A nanobody against an FeS assembly SUF system protein

The target is a Micrococcaceae protein of the SUF system, which assembles iron-sulfur clusters.

Target sequence: MTETVQARPSQEEIEEVLKEVIDPELGVNIVDLGLLYGMRWDDNGVLILDLTLTTAACPLQDVIEEQVEANLDSVVAEWRVNWVWMPPWDPNALLRTVAI

Starting nanobody: QVQLVESGGGLVQTGGSLRLSCAASGRTSDIKRMGWFRQAPGKEREFVSSIKLKNGGTFYANSVKGRFTISRDNAKNTVYLQMNSLKAEDTAVYYCAARGRASGSFTDDTGDHYWGQGTQVTVSS

A model of the two together, with the target as the first chain:
């Protein structure tokens, strides 16, 4: 029996899935808002998403995490959100990434 | 609340097999993930395997991939761990765990897991 390593989705595939996750205050997805600071796989194969918010509010964290679950859970076996408050969100990230 | 009851532990020789069961009761509609951790004497509890109850997605620690299989029977609120090709280093108390949160990895045992009482698995040469 060979130990099977499931193919990991690429960073681009994960980002495309995360574009379905909408910041409820601004109505724009978290990738285009620049709220996704990065992603990495830990030693156990868990995807860690480094996310921030436009404001630090507990109800917004829950809303975002529920949307991540709804969209990512079928694509990635194990994932978690690591909430990052430094550096603070830069509103200019919206200007660099989103054509309105 | 949620109660978890493990069964199926015991003594087995190296290369042998055991099947663990974990039955969940109580407010089981809130549970999204179930799985197994283990703790050998003098060691920290470590993740073994998990399964997502909604879609059946499975995840395994590298040390057990290819030897252990997790499965579920949602009608019985029960998960199973089939352990094959057992090694001495698999000796531990095996704990069933359940988690209802959308966020956070199941593998991190510092979260809000519900825990069973554990069942001893001993692998002798």
């Amino acid at each position: 029996m060979t130990e099977t390593v499931q193919a990991r989705p690429s960073q681009e595939e994960i980002e495309e899935v995360l574009k379905e996750v909408i910041d409820p205050e601004l109505g724009v997805n978290i990738v285009d808002l620049g709220l996704l600071y990065g992603m990495r796989w830990d030693d156990n194969g868990v995807l860690i998403l480094d996310l921030t918010l436009t404001t630090a509010a507990c109800p917004l964290q829950d809303v975002i995490e529920e949307q991540v679950e709804a969209n990512l859970d079928s694509v990635v076996a194990e994932w978690r959100v690591n909430w990052v408050w430094m550096p603070p969100w830069d509103p200019n990230a919206l200007l660099r990434t989103v054509a309105i | 609340q949620v109660q978890l009851v493990e069964s199926g532990g015991g003594l087995v020789q190296t290369g042998g097999s055991l099947r663990l069961s974990c039955a969940a009761s109580g407010r089981t509609s809130d549970i999204k993930r179930m799985g197994w951790f283990r703790q050998a004497p003098g060691k920290e509890r470590e993740f073994v395997s998990s399964i997502k109850l909604k879609n059946g997605g499975t995840f395994y620690a590298n040390s057990v991939k290819g030897r252990f299989t997790i499965s579920r029977d949602n009608a019985k609120n029960t998960v199973y761990l089939q352990m094959n090709s057992l090694k001495a280093e698999d000796t531990a108390v095996y704990y069933c765990a359940a988690r209802g949160r959308a966020s956070g990895s199941f593998t991190d045992d510092t979260g809000d897991h519900y825990w069973g009482q554990g069942t001893q698995v001993t692998v002798s040469s």

The site takes in a target strand running from Glu78 to Val81, helical residues including Glu65, Glu69 and Asp73, and nearby loops. All structures and effects on binding described here are computed rather than measured. Each mutant is built on the running best and compared with it, beginning with the starting nanobody, which cannot be placed reliably on the target.

If Gly104Ser is made, the binder is predicted to bind the target about equally well. The substitution adds a small polar side chain to CDR3, the third of the binder's recognition loops. Neither version settles into a dependable pose, and the starting design stays.

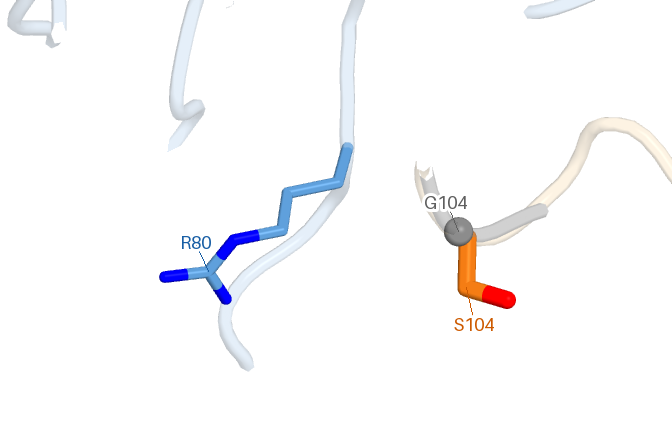
Gly104Ser near target Arg80, with the old residue in gray, the new one in orange and target residues in blue. Throughout, dashed lines are the polar contacts of just the one model drawn; the text goes by what most predictions agree on, which may be fewer bonds.

With Ser103Asn, also in CDR3, the binder is expected to bind more tightly. A defined complex now appears, in which the asparagine hydrogen-bonds to target Glu65 and the backbone of Val81 and rests against both residues. An amide reaches farther than a serine hydroxyl, which may let it span helix and strand. This mutant becomes the running best.

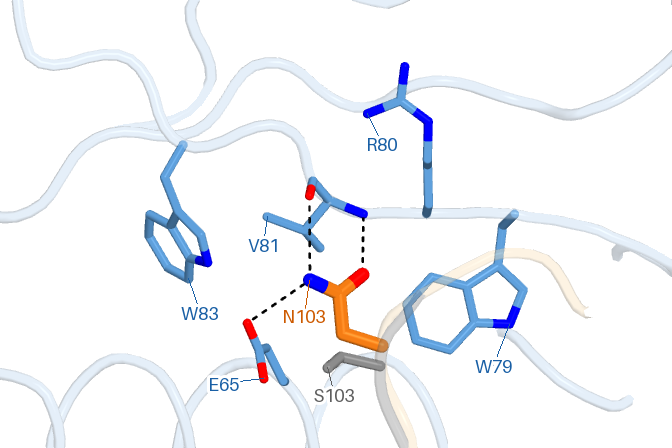
Ser103Asn with target Glu65, Trp79, Arg80, Val81 and Trp83.

Here Gly104Glu lowers predicted binding. The glycine only grazes target Trp79 and Arg80, and with glutamate the pose becomes uncertain. Although the arginine offers an opposite charge, the loop may lack room for a side chain or need glycine's backbone freedom.

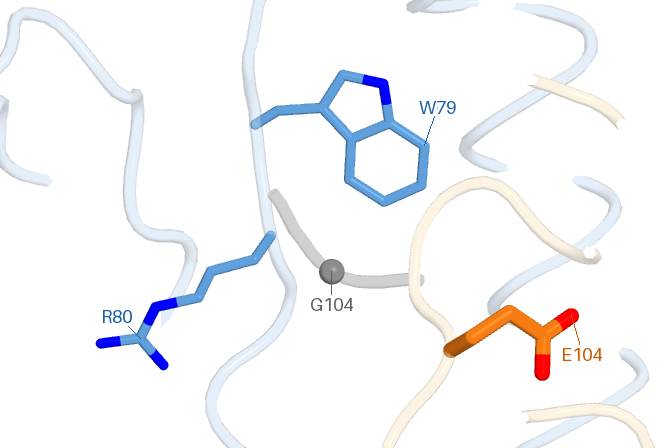
Gly104Glu laid onto the earlier pose, beside target Trp79 and Arg80.

If Gly104Tyr is made, the binder is predicted to bind worse. An aromatic ring could in principle stack on target Trp79 or Arg80, but no reliable complex forms. Since an acid and an aromatic both fare poorly, size or backbone shape is a likelier cause than charge.

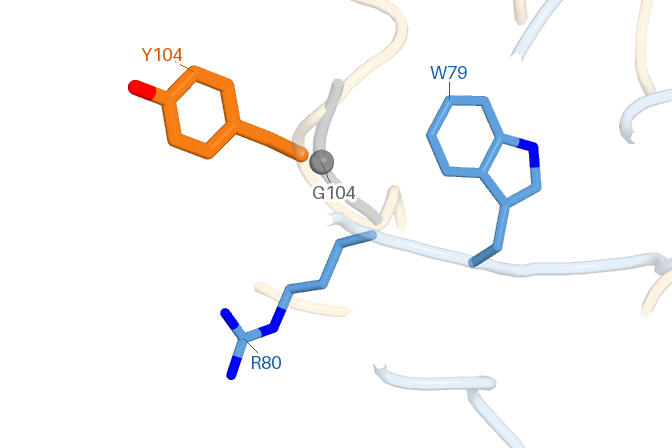
Gly104Tyr beside target Trp79 and Arg80.

With Gly104Leu/Phe106Leu/Asp108Tyr, the binder is expected to bind less tightly. Beforehand, the backbone of binder Phe106 hydrogen-bonds to target Glu78, and binder Asp108 lightly touches target Arg80. Afterward the placement is unresolved. Losing the glycine could be enough, though these three CDR3 changes cannot be separated.

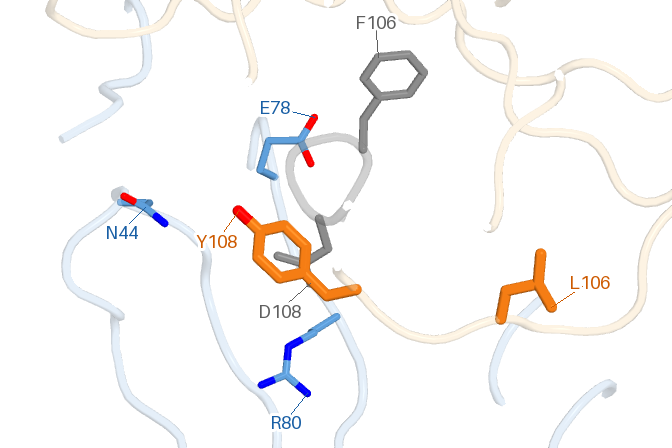
Asp108Tyr and Phe106Leu laid onto the earlier pose, with target Asn44, Glu78 and Arg80.

Here Arg33Lys, in CDR1, raises predicted binding. Both side chains form a salt bridge with target Glu78, but the pose moves. Binder Phe59 leaves target Glu78 for Val76, binder Asn103 transfers its packing from target Glu65 to Trp79, and binder Lys65 meets target Val5. A hydrogen bond from binder Ser50 to target Glu78 is lost. The smaller cation may preserve the charge pair while allowing a better overall fit, and it is carried forward.

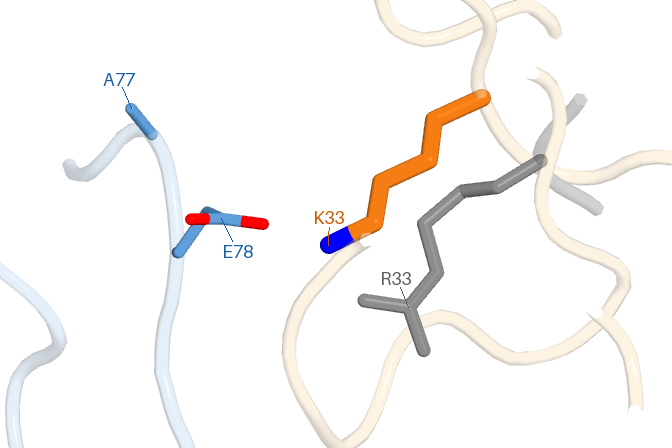
Arg33Lys with target Ala77 and Glu78.

If Asp108Asn/Gly111Asp is made in CDR3, the binder is predicted to bind better. Binder residue 108 exchanges the salt bridge it has by now formed with target Arg80 for hydrogen bonds to target Asp42 and Asn44. A neutral amide plausibly sits more easily beside that acid. Binder residue 111 has no lasting contact in either form, but the pose shifts and neither substitution can be credited alone. Both enter the running best.

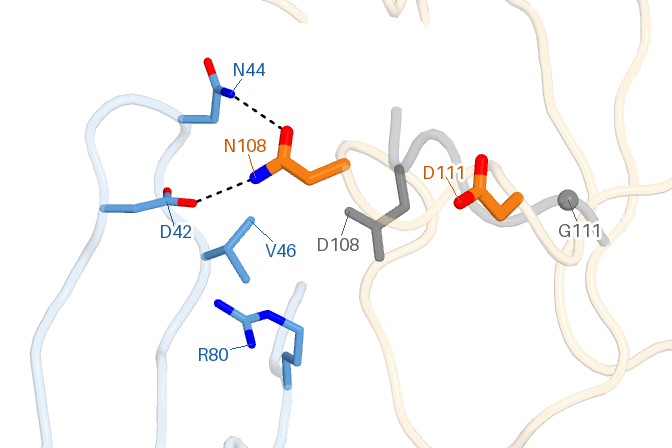
Asp108Asn/Gly111Asp with target Asp42, Asn44, Val46 and Arg80.

With Arg99Ser/Asn108Asp, the binder is expected to bind less tightly. The restored aspartate pairs with target Arg80 again, giving up the hydrogen bonds to target Asp42 and Asn44. Binder position 99, in CDR3, makes no steady contact before or after, so any effect there is probably indirect. The pose also moves, and binder Asn103 loses its packing against target Glu65 and Val81.

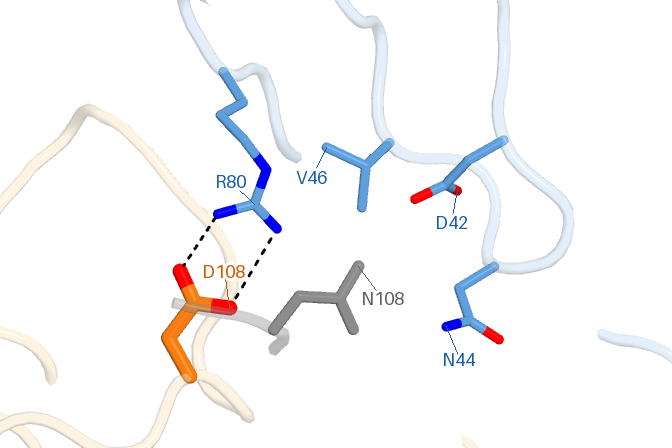
Asn108Asp with target Asp42, Asn44, Val46 and Arg80.

Here Thr107Arg/Asn108Asp keeps predicted binding roughly steady. The arginine lies against target Asn44 and retains the backbone hydrogen bond to target Glu78, though the threonine's side-chain bond to that glutamate is gone. The aspartate hydrogen-bonds to target Asn44 but sits near the like charge of target Asp42. Gains and losses may cancel, and the running best is unchanged.

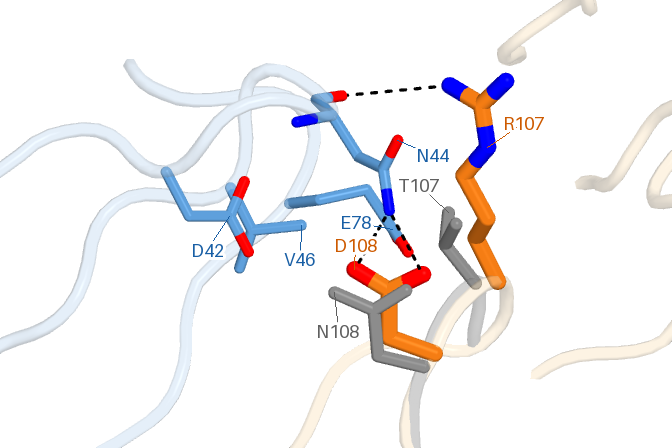
Thr107Arg/Asn108Asp with target Asp42, Asn44, Val46 and Glu78.

If Thr107Arg/Asn108Asp/His113Asn is made, the binder is predicted to bind better. The arginine again lies against target Asn44, while the aspartate now forms a salt bridge with target Arg80. In the shifted pose, binder Phe59 gains target Val75 and Val76, and binder Ala102 meets target Trp79. Only His113Asn distinguishes this mutant from the previous one, so it appears to tip the balance in this background. Neither residue at that position holds a target contact, which suggests an effect on the shape of CDR3. All three substitutions are kept.

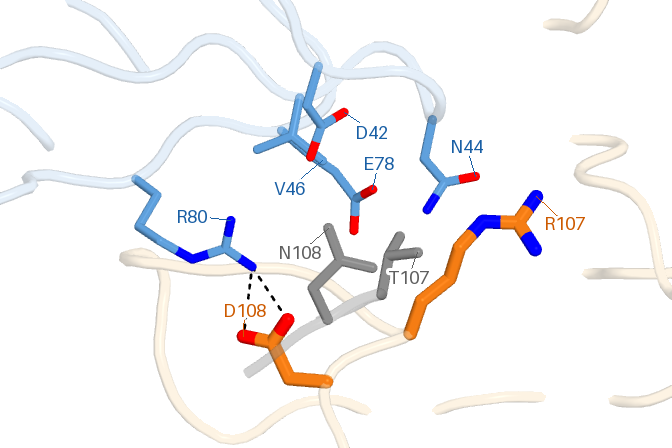
Thr107Arg and Asn108Asp with target Asp42, Asn44, Val46, Glu78 and Arg80.

With Phe59Leu, in CDR2, the binder is expected to bind far less tightly. The phenyl ring covers target Val75, Val76 and Ala77, whereas leucine sits against Ala77 and Glu78. As the pose changes, binder Lys33 loses its salt bridge to target Glu78. This nonpolar patch seems to need the breadth of a ring as well as hydrophobic character.

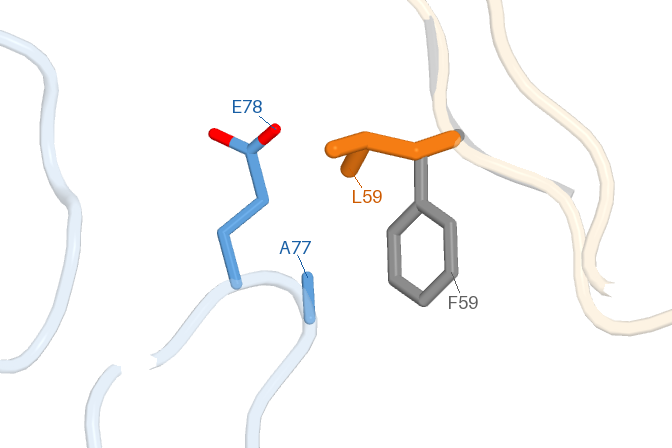
Phe59Leu with target Ala77 and Glu78, the old binder laid onto the new pose.

Here Lys32Tyr, in CDR1, lowers predicted binding. The lysine forms a salt bridge with target Glu69. Tyrosine instead leans on target Glu69 and Asp73 and hydrogen-bonds to the latter. On this acidic surface, a complementary charge is apparently worth more than the added packing.

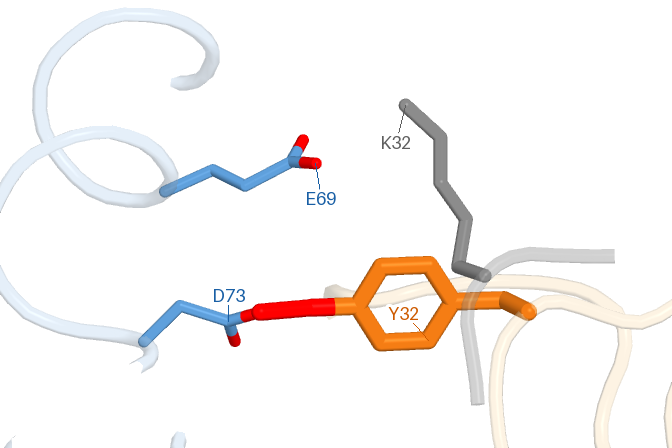
Lys32Tyr with target Glu69 and Asp73.

If Gly104Phe is made, the binder is predicted to bind much worse. In the running best, the glycine forms a backbone-to-backbone hydrogen bond with target Trp79, and with phenylalanine there is no dependable pose. So close an approach of two main chains probably leaves little room for a bulky group.

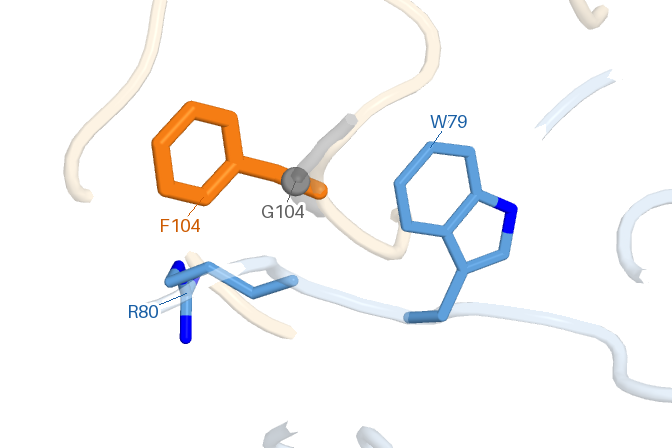
Gly104Phe laid onto the earlier pose, beside target Trp79 and Arg80.

With Asn55Thr/Phe106Leu, the binder is expected to bind far less tightly. Binder residue 55, in CDR2, loses contact with target Ser74, and binder residue 106 loses its backbone hydrogen bond to target Glu78. The disturbance spreads, breaking the salt bridge of binder Lys33 and drawing binder Phe59 off target Val75 and Val76. Either substitution, or both, could be responsible.

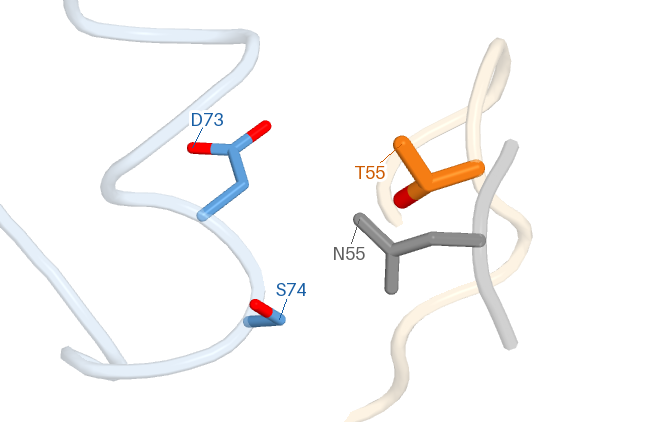
Asn55Thr with target Asp73 and Ser74.

Here Lys52Ser/Phe59Thr, in CDR2, lowers predicted binding. The lysine forms a salt bridge with target Asp73 and hydrogen-bonds to the target backbone at Asp73, Val76 and Ala77. The short serine keeps none of this, and the threonine merely brushes target Glu78 in place of the ring's nonpolar contacts. The contacts do not explain why the predicted loss is milder than with Phe59Leu alone.

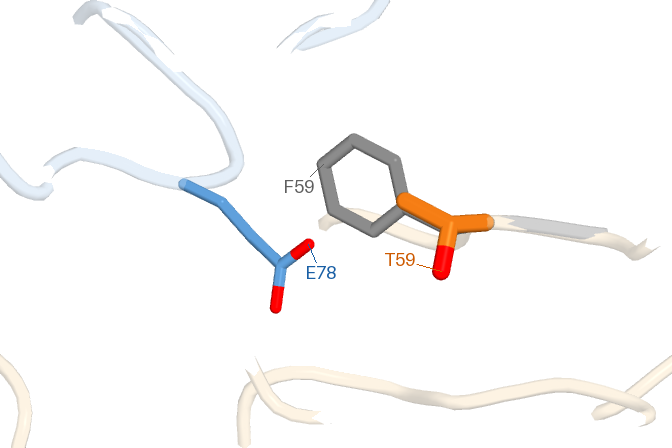
Phe59Thr with target Glu78, the old binder laid onto the new pose.

If Arg99Ser/Asn103Ala/Arg107Ile is made, the binder is predicted to bind much worse. The complex is no longer well defined. Alanine cannot make the asparagine's hydrogen bonds to target Glu65 and Val81, which is a plausible cause. However, the arginine that meets target Asn44 is also replaced, and any of the three changes may contribute.

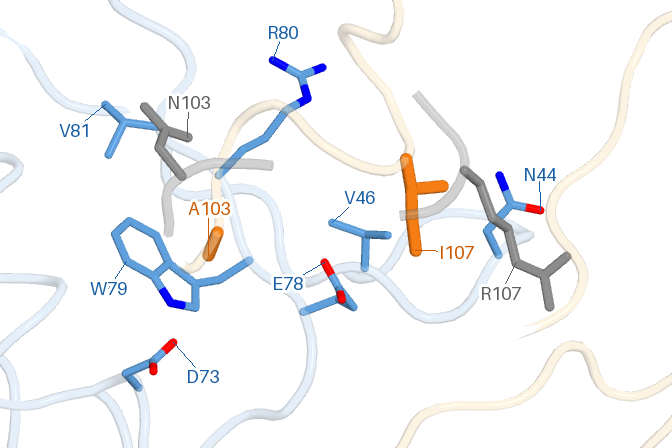
Asn103Ala and Arg107Ile with target Asn44, Val46, Asp73 and Glu78 through Val81.

With Asn103Lys, the binder is expected to bind far less tightly. The asparagine links target Glu65 to the Val81 backbone while lying against Trp79, and with lysine no reliable placement remains. Although lysine could pair with the glutamate, this position seems to need a compact amide that can both donate and accept hydrogen bonds.

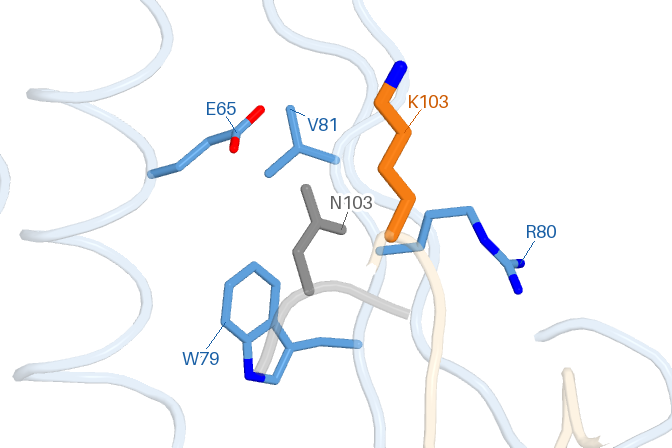
Asn103Lys laid onto the earlier pose, with target Glu65, Trp79, Arg80 and Val81.

The best design overall carries Arg33Lys/Ser103Asn/Thr107Arg/Gly111Asp/His113Asn, with binder position 108 back at its original aspartate. It is predicted to bind far better than the starting nanobody, and its interface is modelled with confidence.

Final sequence: QVQLVESGGGLVQTGGSLRLSCAASGRTSDIKKMGWFRQAPGKEREFVSSIKLKNGGTFYANSVKGRFTISRDNAKNTVYLQMNSLKAEDTAVYYCAARGRANGSFRDDTDDNYWGQGTQVTVSS

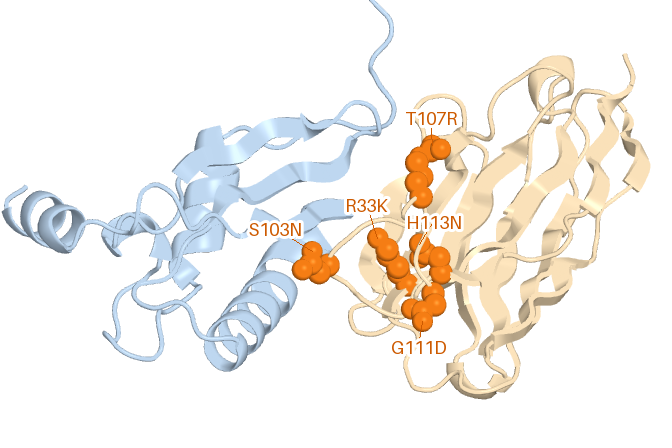
The whole final complex, with the target in pale blue, the binder in pale orange and the side chains that differ from the start as orange spheres.

Against this target, the predictions favor a CDR3 that fits closely along the strand. Binder Asn103 ties target Glu65 to the Val81 backbone, binder Gly104 pairs with the main chain of target Trp79, and binder Ser105 and the Phe106 backbone hydrogen-bond to target Glu78. Beside this stretch, they favor a broad aromatic ring at binder position 59 over target Val75, Val76 and Ala77.

Around that core, the predictions favor complementary charges. Binder Lys32, Lys33, Lys52 and Arg101 meet target Glu69, Glu78, Asp73 and Glu65, respectively, with lysine preferred to arginine at binder position 33. Binder Arg107 and Asp108 meet target Asn44 and Arg80, although this pair is favored only when accompanied by binder Asn113, which lies outside the contact surface. The binder changes to avoid, by these predictions, are a large or acidic side chain at 104, loss of the amide at 103, a smaller residue at 59, and an aromatic in place of the positive charge at 32.